The target was a type I secretion C-terminal target domain-containing protein from Cyanophyceae, with the sequence: MTVSTNSTTLTLIGSNDRDTLIGTSGHDIIIGGLGGDTLTGGAGFDQFVYESFSDRTDKITDFNPDEDMVVLTDVFAEIGYQGIDPIADGYLQFVQTGSDARVQIDPDGVDGFHAFRTMAILENVTIESLSVGSNVIV

The starting design was an 87-residue helical minibinder: QLKTLREAVAEIRRRQRDVIEKNPDPERATVILAILEEVADVLNGEKDDIDELVDTLESYGASKSMIAEARPLYLELLALVREVKAQ

Predicted structure:
């Protein structure tokens, strides 16, 4: 298959308030920022990037597990996680609520003094489709 | 008997697991999780109180009747927070 639609990569950066960001059919980088945002990637291989643990909680309306990524690298650096299996270590989990998947982080792990907080709600996504190192980047 | 911060967080985590295991309807799950996360924010000093909880729940689409139904849970958890902070 050689059909290429839109190859433009856009970077969309939200404010510190509740925003609605809508990408293109290209490969977009979407950074919602602070506040509970509503994010739509559109077609293409999109990256939903979280720069801080404080950049919660967003709703991603059209996440495609085969194409898109939730990028949490900066969040895990911020909280100081240096392990190799954040799910086993109790820092990351996926929770199914109805048809939606929640991506949750506990910033100091299961033995710490924090509880899990939702970074993103992926609408109409099953948690079985999510994989660290594939579409969830730590 | 007073609860320590660690015991309070363990209670929050236990209740979070209950939501996962029961998989209730999306509105109820959303409300329960929002309350638990707001309480965790107060326990960890990220917020002073939960005065904006109702506005937060409404922004996620929770009905006024669901918010009213969840009030006993919210009050129970607020009492937990007060107990921990009194130590």
């Amino acid at each position: 298959m050689t059909v290429s639609t839109n190859s433009t990569t856009l970077t969309l950066i939200g404010s510190n308030d509740r925003d609605t960001l809508i990408g293109t059919s290209g490969h977009d980088i979407i950074i919602g920022g602070l506040g509970g945002d509503t994010l739509t990637g559109g077609a293409g291989f999109d990256q939903f990037v979280y720069e801080s643990f404080s950049d919660r909680t967003d709703k991603i309306t059209d996440f495609n597990p085969d194409e898109d990524m939730v990028v949490l690298t900066d969040v895990f650096a911020e909280i100081g996680y240096q392990g190799i299996d954040p799910i086993a270590d109790g820092y990351l989990q996926f929770v199914q609520t109805g048809s939606d998947a929640r991506v949750q982080i506990d910033p100091d792990g299961v033995d710490g003094f924090h509880a899990f907080r939702t970074m993103a709600i992926l609408e109409n996504v099953t948690i079985e489709s999510l994989s660290v190192g594939s579409n969830v980047i730590v | 008997q007073l609860k320590t911060l660690r015991e309070a967080v363990a209670e929050i985590r236990r209740r979070q697991r209950d939501v996962i295991e029961k998989n209730p309807d999306p509105e109820r799950a959303t409300v329960i999780l929002a309350i638990l996360e707001e309480v965790a924010d107060v326990l960890n000093g990220e917020k002073d109180d939960i005065d904006e909880l109702v506005d937060t729940l409404e922004s996620y689409g929770a009905s006024k009747s669901m918010i009213a139904e969840a009030r006993p849970l919210y009050l129970e958890l607020l009492a937990l927070v007060r107990e921990v902070k009194a130590q």

The site comprised several target strands and a loop bearing Phe113, His114, Ala115 and Phe116. The binder's first helix lay along this loop, while its second crossed the strands and faced target Arg56, Arg102, Arg117 and Thr118. All structures and binding effects described here were computed, and none was observed experimentally. Each candidate was made from the best design so far, the incumbent, and compared with it.

The first candidate combined D18E and V54E, and predicted binding improved. Neither binder position, in the first and third helices respectively, touched the target steadily before or after, so direct contacts did not explain the gain. The candidate became the incumbent.

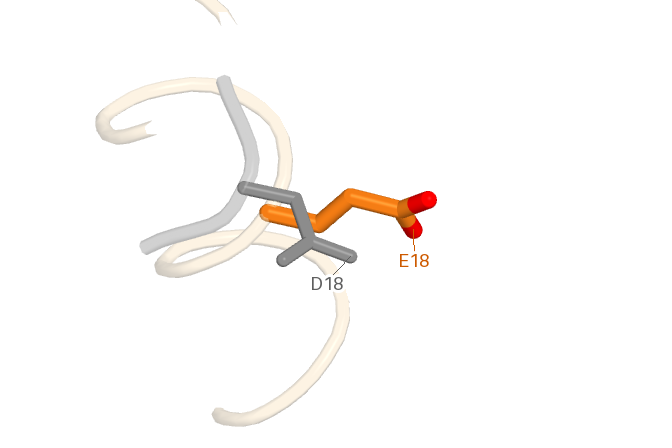
D18E, with no target residue near enough to draw; close-ups show old side chains in gray, new ones in orange and target residues in blue. These views use one predicted model apiece and draw its polar contacts as dashes; the discussion ignores those that don't recur across predictions.

Pairing E37Y with D41S in the second helix sharply reduced predicted binding. Binder Glu37 had packed against target Arg117 and Thr118 and hydrogen-bonded to the threonine's side chain and backbone, while Asp41 had formed salt bridges with target Arg56 and Arg117. The candidate could not be placed reliably on the target. Removing acids from beside these arginines was a likely cause, though the mutations' shares could not be separated.

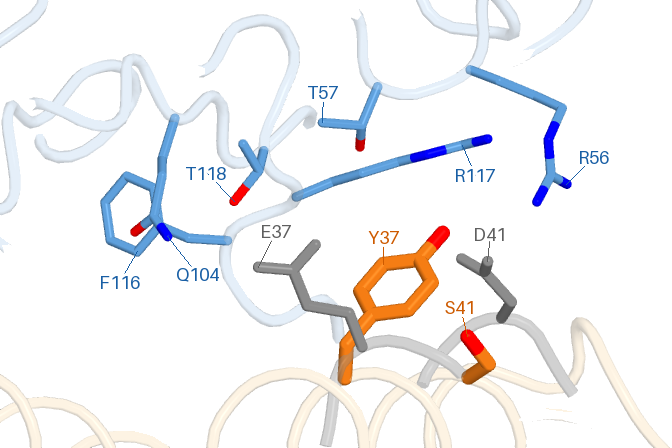
E37Y and D41S near target Arg56, Arg117 and Thr118.

R13Q with A40L also brought a large reduction in predicted binding. Binder Arg13 had formed a salt bridge with target Asp106, packed against Val110 and Ala115, and hydrogen-bonded to the loop backbone at Gly109, Val110, Gly112 and His114. The shorter, neutral glutamine kept only the Ala115 contact. Leu40 preserved the alanine's contacts with target Arg117 and also reached Ala115, but binder Asn44 lost its bond to the Phe113 backbone. A looser hold on the loop seemed plausible, with crowding by leucine not excluded.

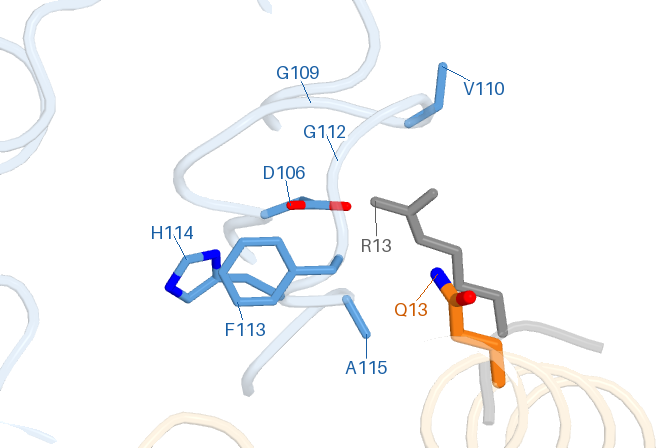
R13Q beside target Asp106, Gly109, Val110, Gly112 and His114.

Predicted binding was reduced by R13K alone. Lysine retained the salt bridge with target Asp106 and most backbone bonds, but lost the bond to Gly112 and the packing against Val110. Positive charge was apparently insufficient: arginine's broad guanidinium group can donate hydrogen bonds in more directions than lysine's amine.

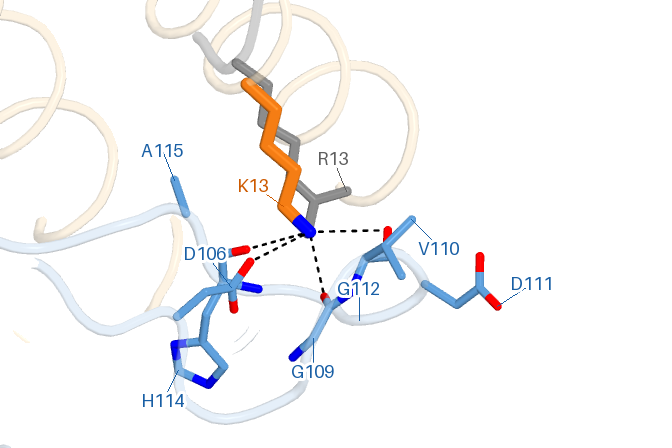
R13K beside target Asp106, Val110, Gly112 and His114.

The charge reversal E37K greatly reduced predicted binding. No dependable binding arrangement emerged. Lysine could not accept hydrogen bonds as glutamate could at target Thr118, and probably placed an unwelcome positive charge near Arg117. This single mutation showed that position 37 was sensitive even with binder Asp41 intact.

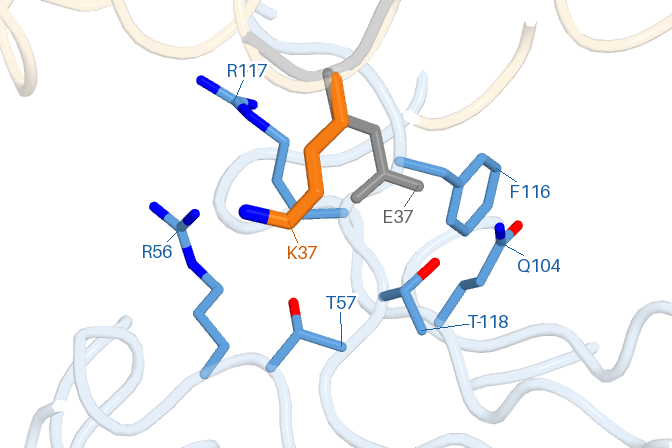
E37K laid onto the earlier design's pose, near target Gln104, Arg117 and Thr118.

With I12T and Q16L in the first helix, predicted binding fell steeply. Binder Ile12 had only grazed target Ala115, whereas Gln16 had hydrogen-bonded to the backbone of Phe116, which a leucine side chain cannot do. That loss was a reasonable suspect, but the model left the binder's position uncertain, and threonine, a poor helix former, may have contributed.

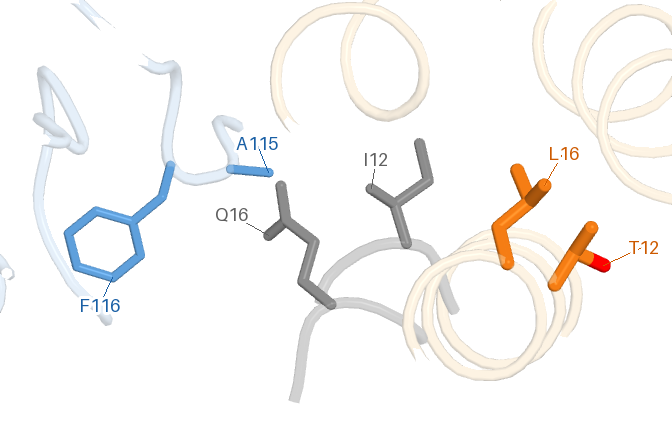
Q16L and I12T laid onto the earlier design's pose, beside target Ala115 and Phe116.

The candidate carrying R6L and R13N had reduced predicted binding. Leu6 packed against target Phe113 as the arginine had. Asn13, like glutamine earlier, touched only Ala115, giving up the salt bridge and the bonds to the loop backbone. A new hydrogen bond from binder Glu37 to target Gln104 evidently did not compensate. The contacts did not establish why this pair cost less than the pair containing R13Q.

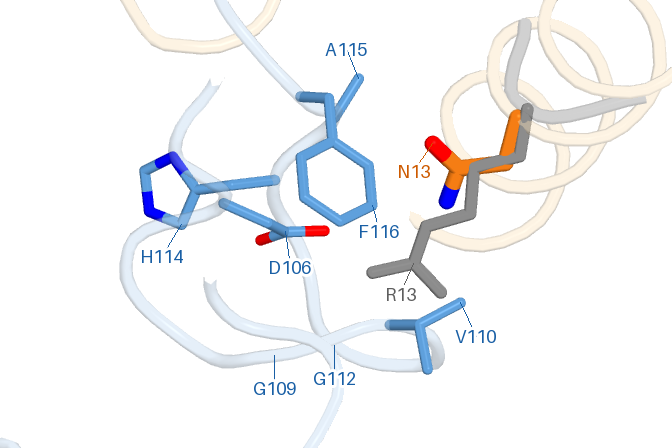
R13N beside target Asp106, Gly112, His114 and Ala115.

R13E together with I20F reduced predicted binding severely. Glutamate brought negative charge toward target Asp106 and backbone carbonyls, while phenylalanine added bulk where binder Ile20 had rested against target Val95. Either could have been disruptive, and no trustworthy complex was obtained to distinguish them.

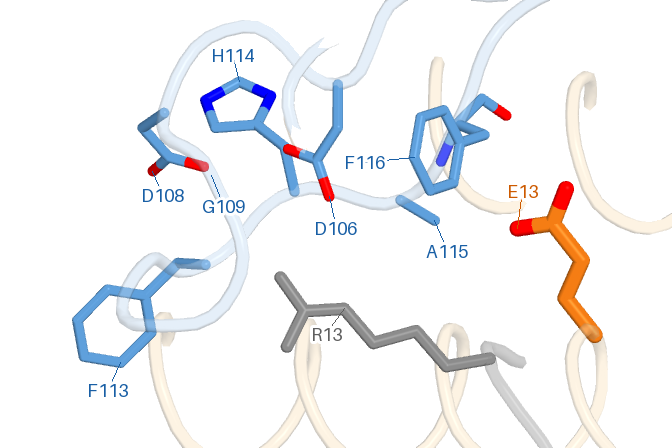
R13E laid onto the earlier design's pose, near target Asp106, Gly109 and His114.

S59W, in the third helix, improved predicted binding. The binder's serine had merely brushed target Arg18. Tryptophan packed against target Arg18, Gly36, Asp37 and Lys59, and its backbone hydrogen-bonded to that lysine. Binder Tyr60 also came to rest on target Ile121. The broad indole ring probably suited this patch because it could cover both exposed backbone and the long stems of basic side chains. This candidate became the incumbent.

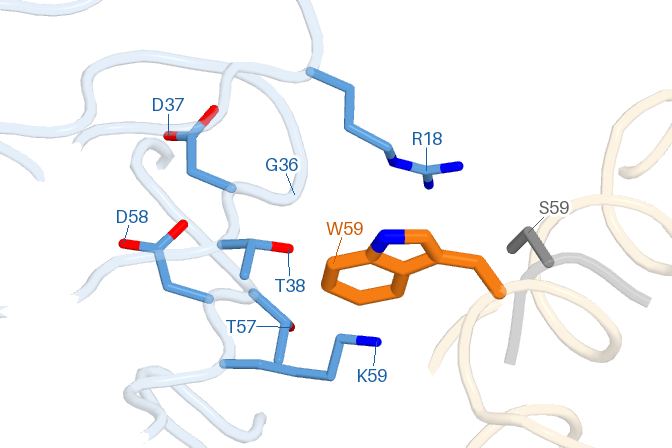
S59W among target Arg18, Gly36, Asp37 and Lys59.

Predicted binding dropped substantially when Q16V was combined with P26H, and the binder had no well-defined placement. Valine, like leucine before it, could not reproduce the bond from binder Gln16 to the target's Phe116 backbone. Histidine replaced a compact proline that had lain against target Gly98. Both substitutions at position 16 had thus accompanied large losses, although neither was tested alone.

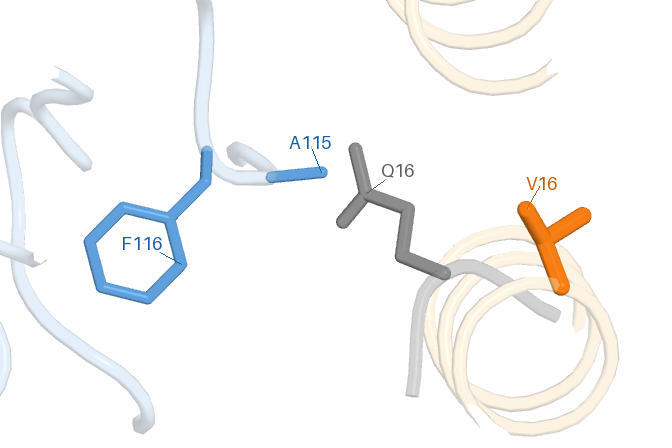
Q16V laid onto the earlier design's pose, beside target Ala115 and Phe116.

On its own, L33A produced a large fall in predicted binding. Binder Leu33 had packed against target Arg102, whose side chain offers a hydrocarbon surface despite its charged tip. The alanine candidate could not be positioned with confidence, suggesting that the leucine's bulk supported this contact, the binder's own packing, or both.

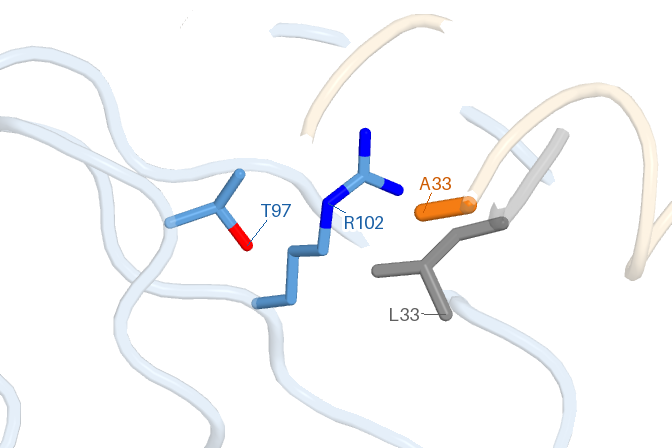
L33A near target Thr97 and Arg102.

Predicted binding was likewise much reduced by N44R. Binder Asn44 had linked the target's Phe113 backbone and Arg117 through hydrogen bonds. Arginine lost these bonds and, although it packed against Phe53 and His114, put its charge close to Arg117. Binder Ala40 lost its backbone bond to Arg117, and Arg13 its bond to Gly112. Repulsion and disturbed hydrogen bonding apparently outweighed gains elsewhere, including a salt bridge between binder Glu38 and target Arg56.

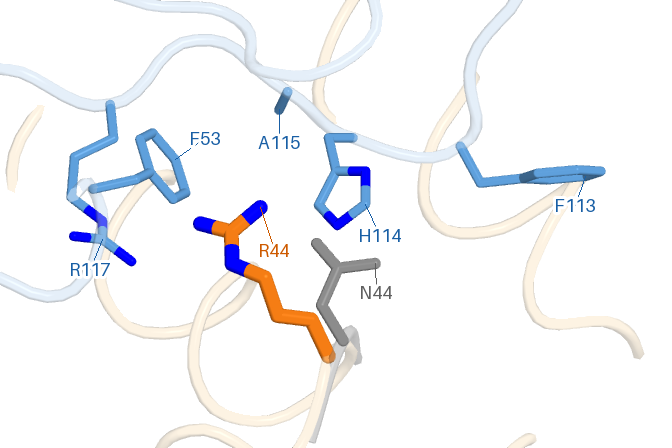
N44R among target Phe53, Phe113, His114 and Arg117.

Combining V9I with W59N reduced predicted binding. Ile9 contacted target Phe113 and His114 just as valine had, but Asn59 made no lasting contact, and binder Tyr60 left target Ile121. The decline was consistent with undoing the tryptophan's contribution, though an effect of isoleucine remained possible.

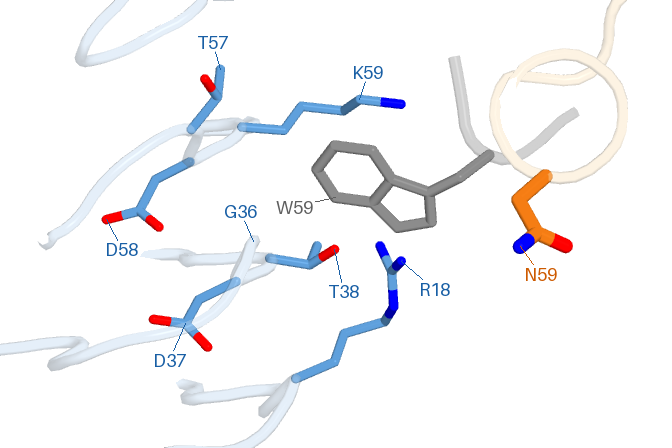
W59N near target Arg18, Gly36, Asp37 and Lys59.

E46D left predicted binding essentially unchanged. From the loop after the binder's second helix, the shorter aspartate maintained the salt bridges with target Arg56 and Arg117, suggesting that either acid could serve. The incumbent, with Glu46, was retained.

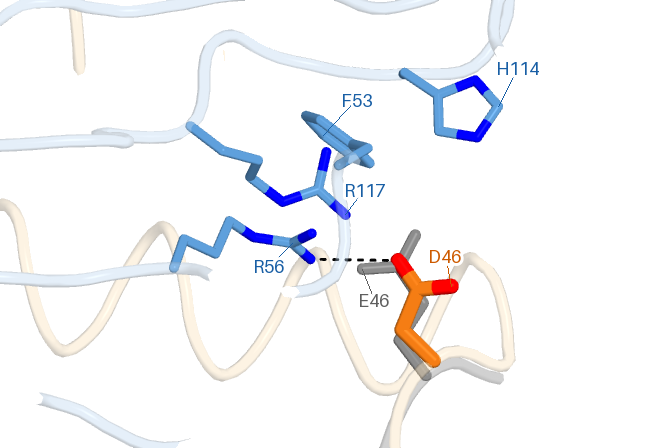
E46D near target Arg56 and Arg117.

For V9A with K64E, predicted binding improved. Ala9 still packed against target Phe113 and His114, and position 64, in the fourth helix, made no persistent contact with either side chain. Binder Ile12 gained packing against target Ala115, and Gln16 against Phe116. Arg13 lost its contacts with Asp106, Gly109 and Val110 but kept its bonds to the Gly112 and His114 backbone, so its salt bridge appeared dispensable in this setting. The smaller alanine may have let the helix settle differently against the loop, although neither mutation could be credited alone. Both were carried forward.

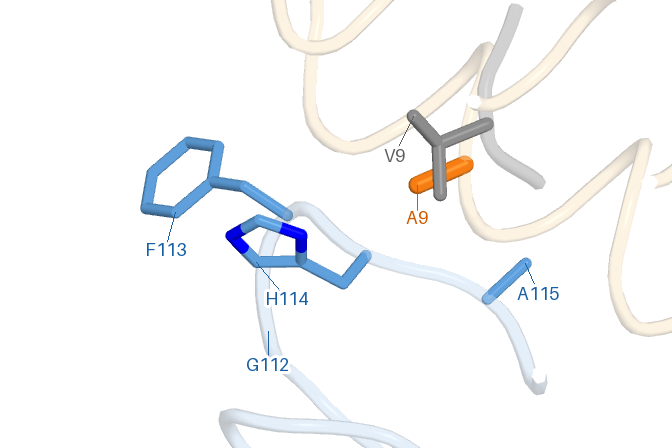
V9A beside target Gly112, Phe113, His114 and Ala115.

D41W with W59E caused a large reduction in predicted binding and yielded no credible bound arrangement. The first mutation exchanged the acid paired with target Arg56 and Arg117 for a bulky neutral ring. The second replaced the indole covering the patch around target Gly36 with a smaller, charged side chain. Damage at either location could have accounted for the result.

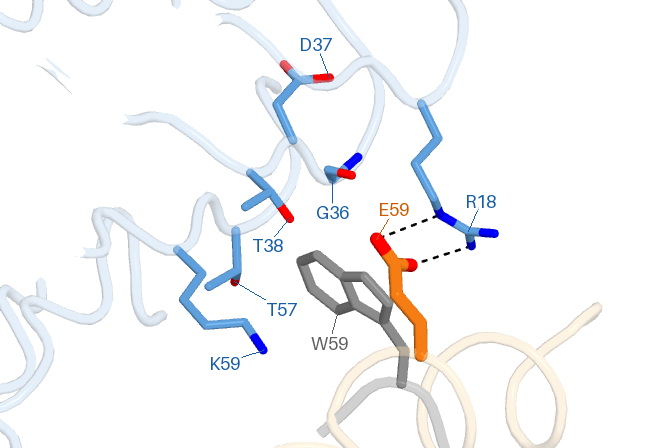
W59E near target Arg18, Gly36, Asp37 and Lys59.

The best design overall therefore carried V9A, D18E, V54E, S59W and K64E. Its predicted binding was greatly improved over the start, and its interface was modelled with confidence. Its sequence was: QLKTLREAAAEIRRRQREVIEKNPDPERATVILAILEEVADVLNGEKDDIDELEDTLEWYGASESMIAEARPLYLELLALVREVKAQ

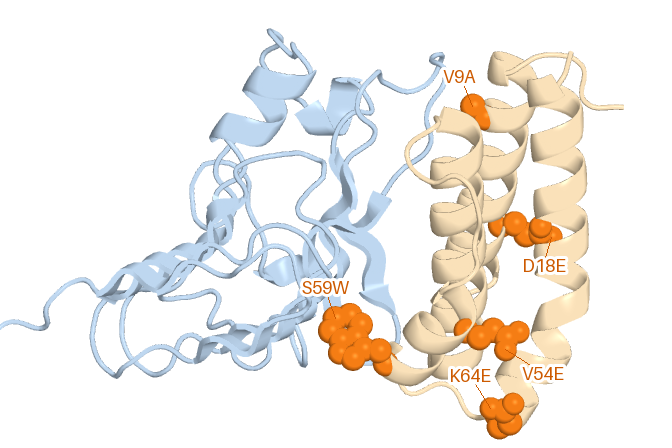
The final complex, with the target in pale blue, the binder in pale orange and side chains that differ from the start as orange spheres.

Taken together, the predictions favored a binder that hydrogen-bonded to the target's loop backbone through Arg13, Asn44 and probably Gln16, with alanine sufficient at position 9 beside target Phe113 and His114. Around target Arg56, Arg117 and Thr118 they favored acids: Glu37, probably Asp41, and either glutamate or aspartate at 46. Packing was best served by leucine at 33 against target Arg102 and tryptophan at 59 over target Arg18, Gly36, Asp37 and Lys59. The predictions argued against positive charge at binder positions 37 and 44, replacing Arg13 even with lysine, and shrinking the side chains at 33 or 59. Less certainly, because the evidence came from paired mutations, they also disfavored nonpolar residues at 16 and loss of the acid at 41.